Substitutions in a minibinder against Methanococcus voltae superoxide dismutase

The target is a Methanococcus voltae protein annotated as a superoxide dismutase. Its site spans helices, a strand and neighboring loops, and the binder is a 90-residue helical miniprotein. All structures and binding outcomes here come from computational prediction, and none is an experimental measurement.

Target sequence: MKILAVGKDIKPMDFETNPEKMQKTLNDEFIHFWEGYKSDFVREFYFRMDNKGAVLILEADSVEEAELEINKLPLVKEGYIEFELIPLGYFKPFENLIPKE

Starting binder sequence: MSLIERVKEAFDEFVESGGEAEEKLEEAIYELLKEGPPSSQLYYVSFMIAGWVEAVPGLSEEEKLKVQIKANILASRAERRAEEAIAANQ

Here is the predicted structure of the unmutated complex.
Amino acid sequence: MKILAVGKDIKPMDFETNPEKMQKTLNDEFIHFWEGYKSDFVREFYFRMDNKGAVLILEADSVEEAELEINKLPLVKEGYIEFELIPLGYFKPFENLIPKE
Amino acid sequence: MSLIERVKEAFDEFVESGGEAEEKLEEAIYELLKEGPPSSQLYYVSFMIAGWVEAVPGLSEEEKLKVQIKANILASRAERRAEEAIAANQ
């Protein structure tokens, strides 16, 4: 099923306090994100033009499965970002137009 | 030359200088981020830097990490400057 993930930036990245930890967190994030992209878990990603976060189109068996995978992201685990997950469906009026055979 | 290509050129000079050519890289990133949204696009800049660093021949993992950190410090400065510039024009 397709799931809309609406990102929200919670706290800014901080390369001043502990730059090595910040960079390692980002590098781990890039690996998890790219693995998700290659596995078709992350189908699309965008930046919000209101400067408040990212938006993802996810593919998963359920919202619960998508939530487990999203919560593995280091930036989510460390509280830099959050995602709201909204399951998407087909437009039923058009689905009902297709003959059932 | 696109804004992204200008950042890449400045990044290459930054690496070739052993991390000394900071100003050109920060300015190129600043110009890119002014297109907006700067806070969200900082993640994209950080992702590009990670990929570009991996393509640099002859760097140890420790050297790659140091290059990434220095570049991302410049990118964070550029992001704050871009937010201020955008706010000043509203």

Each step alters the parent sequence, the best design so far, and its substitutions are discarded unless stated otherwise.

Step 1 introduces Y43N, I69F and I73R. Binder Tyr43 rests on target Met13, Leu26 and Leu75, Ile69 meets target Pro19, Glu20 and Gln23, and Ile73 grazes the target. With these substitutions, the modelled complex seems far more loosely bound. No reliable pose emerges, possibly because asparagine cannot cover the nonpolar patch beneath the tyrosine.

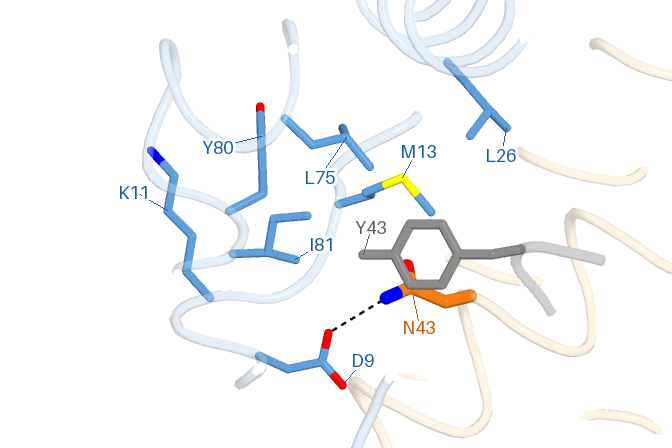
Y43N near target Met13, Leu26 and Leu75, with the old side chain gray, the new one orange and target residues blue. In every panel, a dashed line is a polar contact in that particular model; the discussion ignores those that don't recur across predictions.

Step 2 combines L65E, I69V and R80Q. Binder Leu65 lies against target Gln23 and Lys24, beside the Ile69 contact, while Arg80 has no lasting partner. The variant is predicted to bind much worse. Its placement is uncertain, and reduced nonpolar contact along the fourth binder helix may contribute.

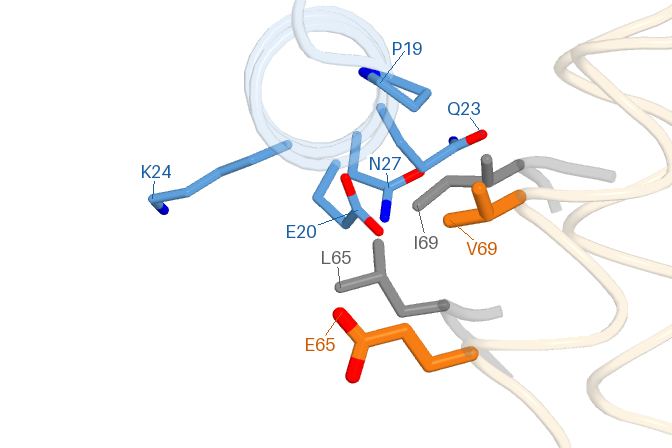
I69V and L65E near target Pro19, Glu20, Gln23 and Lys24.

Step 3 makes P38I, Q68M and R80E. Binder Pro38 touches target Asn51, and Gln68 lies on target Gln23 and hydrogen-bonds to Asn27. Scoring suggests much poorer predicted binding, with no dependable pose. Methionine cannot replace that bond, but the loop and charge changes may also matter.

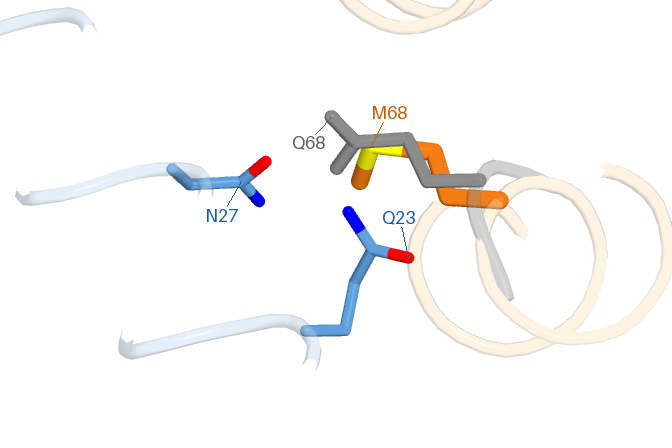
Q68M near target Gln23 and Asn27.

Step 4 tests P37K, S46D and F47L. Binder Pro37 contacts target Met49 and Asn51, while Ser46 skims and Phe47 presses against target Phe30. Assuming the binder acquires these substitutions, the complex is expected to be far less stable. The pose is unresolved, perhaps because Asp46 brings charge to a hydrophobic surface.

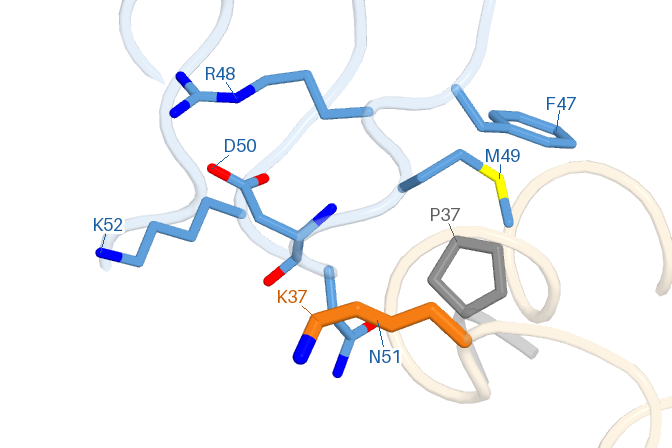
P37K, with the variant laid onto the parent pose, near target Met49 and Asn51.

Step 5 introduces S39T, L42A and I73M. Binder Ser39 hydrogen-bonds to target Asn51, Leu42 covers target Met13, and Ile73 brushes target Phe15 and Glu16. The modelled complex seems about as tightly bound. Thr39 keeps the bonds and Met73 reaches Phe15, while Ala42 nearly leaves Met13 and binder Ser40 loses its backbone bond to Asn51. Gains and losses may cancel.

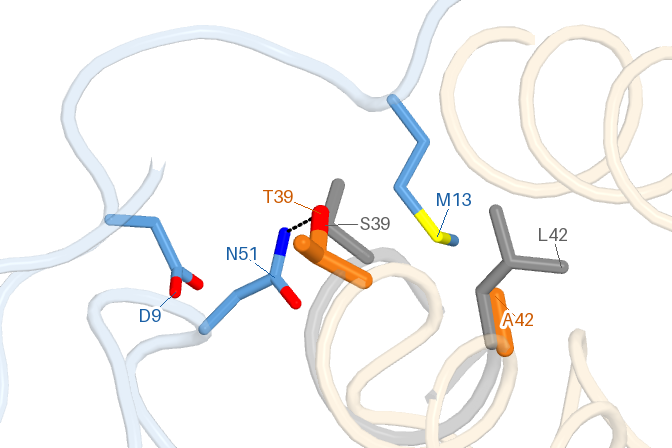
S39T and L42A near target Asn51 and Met13.

Step 6 makes P37V, P38F and Y43T, replacing the binder prolines beside target Met49 and Asn51 and the tyrosine on target Leu26. The variant is predicted to bind worse. The pose shifts, and all the new side chains make only glancing contact. Binder Leu42 gains target Phe15, but Ser39 loses a hydrogen bond to Asn51. Threonine is probably too short to fill the tyrosine's place.

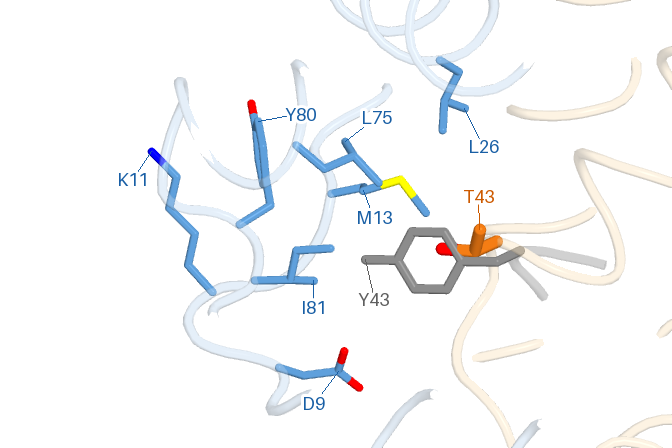
Y43T near target Met13, Leu26 and Leu75.

Step 7 combines P37R, L42Q and N72D. Binder Pro37 and Leu42 touch target Met49 and Met13, respectively, and Asn72 contacts target Phe15 and hydrogen-bonds to Gln23. Scoring predicts much poorer binding. No trustworthy pose results, and the added polarity beside Met13 and Phe15 is a plausible cause.

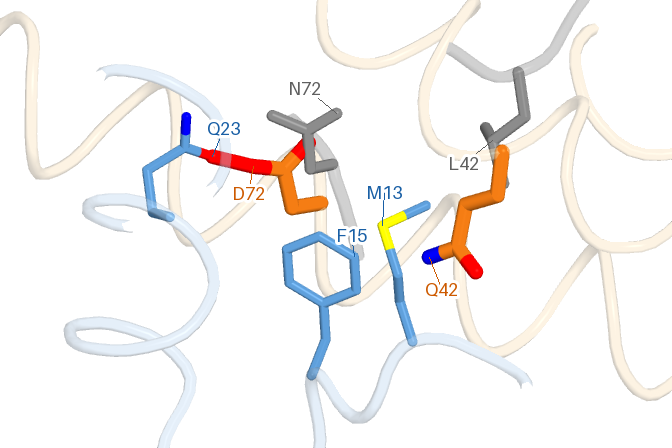
N72D and L42Q near target Met13, Phe15 and Gln23.

Step 8 tests S39A, F47L and E54K. Binder Ser39 bonds to target Asn51, Phe47 sits on target Phe30, and Glu54 makes no persistent contact. With these substitutions, the complex is expected to be far more stable, and the variant becomes the parent sequence. Ala39 keeps the backbone bond to Asn51 and meets target Phe47, Leu47 stays on Phe30, and Lys54 remains free. Binder Tyr43 trades Met13 for Phe30, Ile73 gains target Pro19, Ser76 gains target Phe15, and Leu65 leaves target Gln23. Smaller side chains may let the helices seat better, although F47L also appeared in step 4 and cannot take the credit alone.

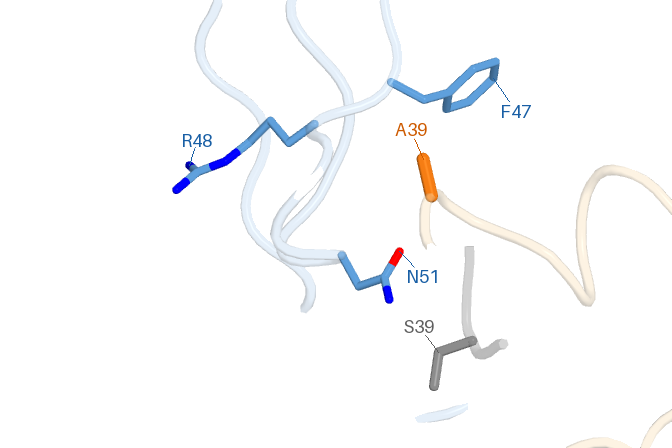
S39A, with the old binder laid onto the new pose, near target Phe47, Arg48 and Asn51.

Step 9 introduces Q68S, I73W and E83D. Binder Gln68 bonds to target Asn27, Ile73 touches target Pro19, and Glu83 has no regular partner. The modelled complex seems just about as tightly bound. Ser68 loses the bond and binder Ser76 leaves target Phe15, but Trp73 lies on Phe15 and Glu16, and Asp83 forms a salt bridge with target Lys52. These gains may offset the losses.

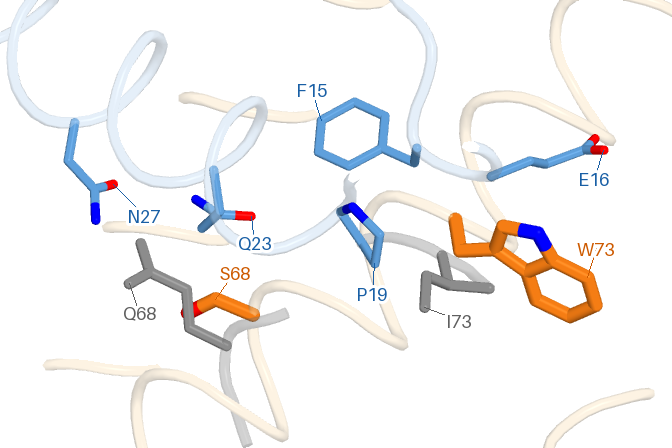
I73W and Q68S near target Phe15, Glu16, Pro19, Gln23 and Asn27.

Step 10 makes A55G, K64R and Q68S. Of the original binder residues, only Gln68 steadily engages the target, at Gln23 and Asn27. The variant is predicted to bind much worse. The Asn27 bond disappears again, and binder Ile73 leaves target Pro19. Since step 9 tolerated Ser68, the difference may reflect missing compensation or a helix destabilized by glycine.

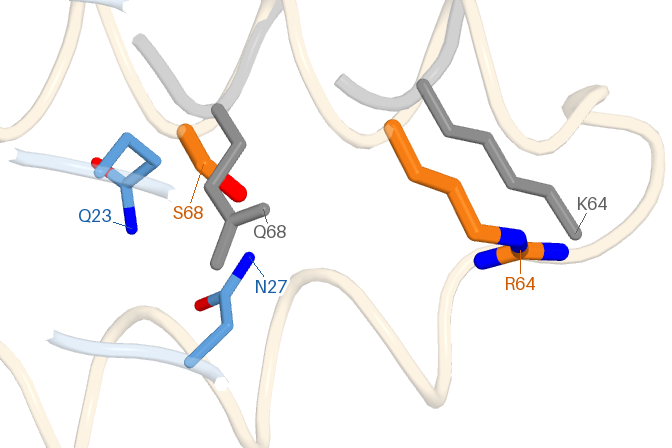
Q68S and K64R near target Gln23 and Asn27.

Step 11 combines Y43F, L47F and E83D. Binder Tyr43 now contacts target Leu26, Phe30, Phe47 and Leu75, Leu47 lies on Phe30, and Glu83 is unpaired. Scoring suggests much poorer predicted binding. Phe43 adds target Glu29 and Phe45, and the restored phenylalanine stays on Phe30, but Asp83 forms no salt bridge and binder Ile73 loses target Pro19. The contacts do not clearly explain so large a drop.

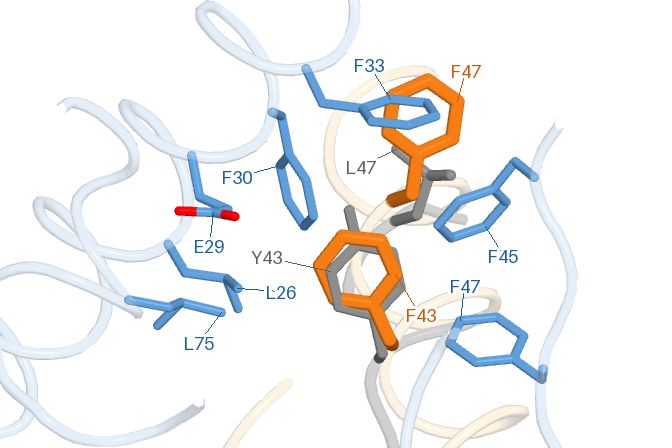
Y43F and L47F near target Leu26, Glu29, Phe30, Phe45, Phe47 and Leu75.

Step 12 tests A39I, Y43K and Q68D. Binder Ala39 adjoins target Phe47 and Asn51, Tyr43 occupies the hydrophobic patch, and Gln68 bonds to target Asn27. Assuming the binder acquires these substitutions, the complex is expected to be far less stable. It has no well-defined pose, and burying lysine among nonpolar residues is likely to be costly.

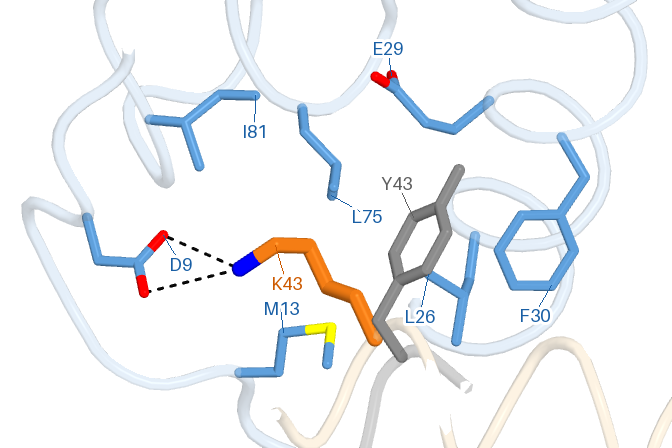
Y43K near target Leu26, Glu29, Phe30 and Leu75.

Step 13 introduces A50L, Q68D and R80F. Binder Ala50 touches target Phe30, Gln68 bonds to target Asn27, and Arg80 now forms a salt bridge with target Glu16. The modelled complex seems far more loosely bound, and its arrangement is uncertain. Leucine may crowd Phe30, and phenylalanine cannot maintain the salt bridge.

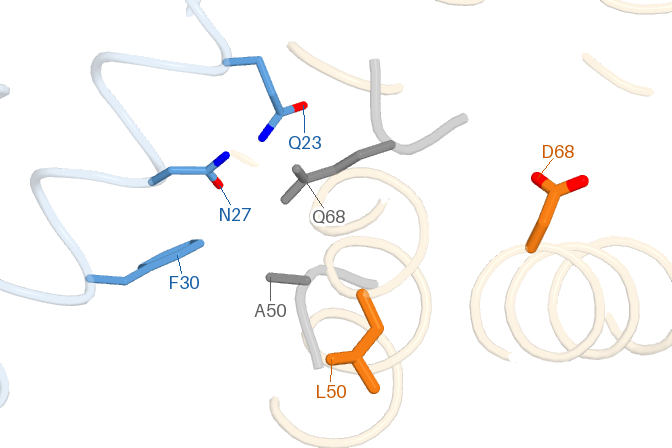
A50L and Q68D, with the variant laid onto the parent pose, near target Gln23, Asn27 and Phe30.

Step 14 makes S40D, Y43F and Q68N. Binder Ser40 grazes target Phe47 and Asn51, Tyr43 reaches target Leu75, and Gln68 bonds to target Asn27. The variant is predicted to bind much worse. Asp40 approaches target Asp9, which probably repels it. Phe43 loses Leu75, the shorter Asn68 misses Asn27, and binder Ile73 and Ser76 lose their contacts.

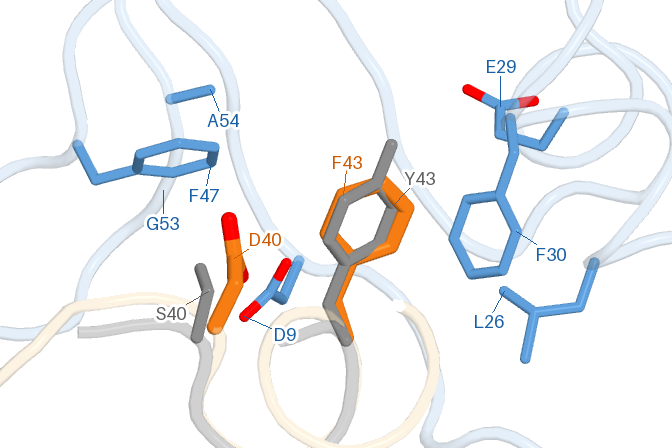
Y43F and S40D near target Asp9, Leu26, Phe30 and Phe47.

Step 15 combines S40H, L47V and Q68M. Binder Ser40 lies lightly against target Phe47, Leu47 meets target Phe30, and Gln68 pairs with target Asn27. Scoring predicts much poorer binding, without a credible pose. Histidine may crowd the loop, while valine offers less reach and suits a helix less well.

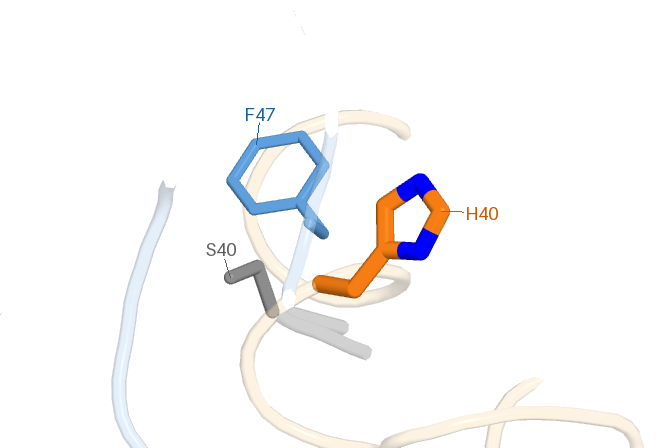
S40H near target Phe47.

Step 16 tests L42Y, Y43R and S76N. Binder Leu42 and Ser76 contact target Met13 and Phe15, respectively, and Tyr43 fills the hydrophobic patch. With these substitutions, the complex is expected to be far less stable. No convincing pose is found, as with Lys43, consistent with this patch disfavoring charge.

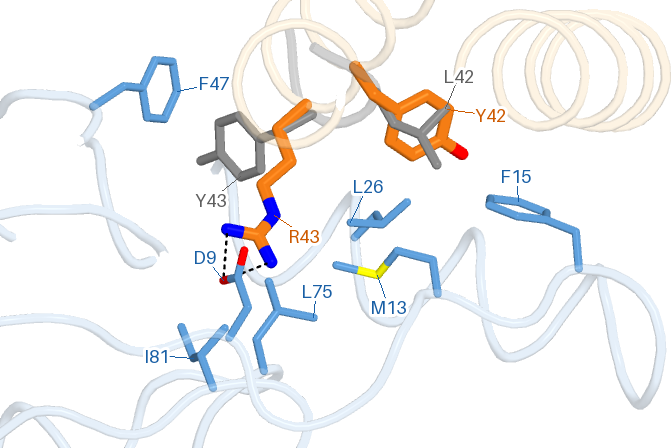
Y43R and L42Y near target Met13, Phe15, Leu26, Phe47 and Leu75.

Step 17 introduces G36N, P37Y and E83D at binder positions that lack sustained target contact in the parent sequence. The modelled complex seems more tightly bound, and the substitutions are kept. Asn36 remains free, while Tyr37 rests against target Lys52 and Asp83 forms a salt bridge with it. Binder Pro38 and Gln41 also reach Lys52, and Tyr44 gains target Phe47. Enclosing the lysine probably helps, although E83D brought no net gain in steps 9 and 11.

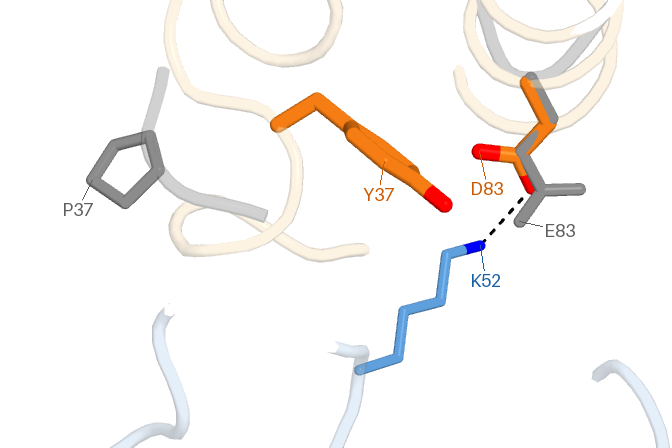
P37Y and E83D, with the old binder laid onto the new pose, near target Lys52.

The best design overall comes from step 17 and carries G36N, P37Y, S39A, F47L, E54K and E83D. Its interface is modelled with confidence, and its predicted binding is far better than that of the starting design.

Final binder sequence: MSLIERVKEAFDEFVESGGEAEEKLEEAIYELLKENYPASQLYYVSLMIAGWVKAVPGLSEEEKLKVQIKANILASRAERRADEAIAANQ

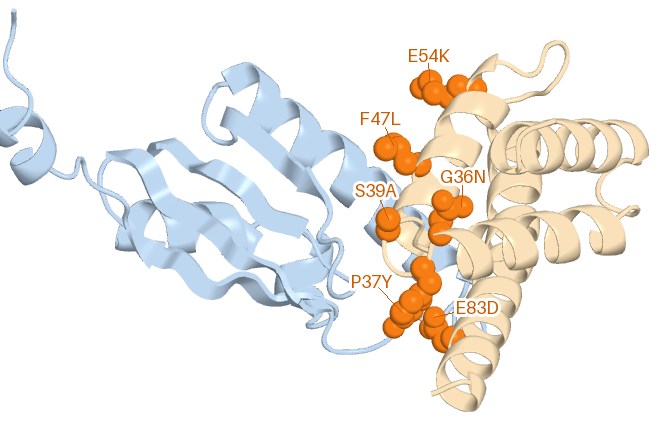
The final complex, with the target pale blue, the binder pale orange and side chains that differ from the start as orange spheres.

The predictions favor a hydrophobic center bordered by polar pairings, although no substitution was tested alone. In the center, binder Tyr43 covers target Phe30, Phe47 and Leu75, with Leu47 and the small Ser46 and Ala50 around Phe30. Binder Leu42, Asn72 and Ser76 surround target Phe15, and the nonpolar Ile69 and Ile73 cover target Pro19. The amides of binder Gln68 and Asn72 hydrogen-bond to target Asn27 and Gln23. At the edges, binder Arg80 pairs with target Glu16, while aromatic Tyr37 and acidic Glu79 and Asp83 meet target Lys52.

The predictions disfavor every variant that replaces binder Tyr43, even with phenylalanine. They also argue against charge on the hydrophobic patch, an acid near target Asp9, and giving up the Asn27 bond without compensation. Binder position 39 appears to suit a small residue, whereas position 73 can accommodate methionine or tryptophan.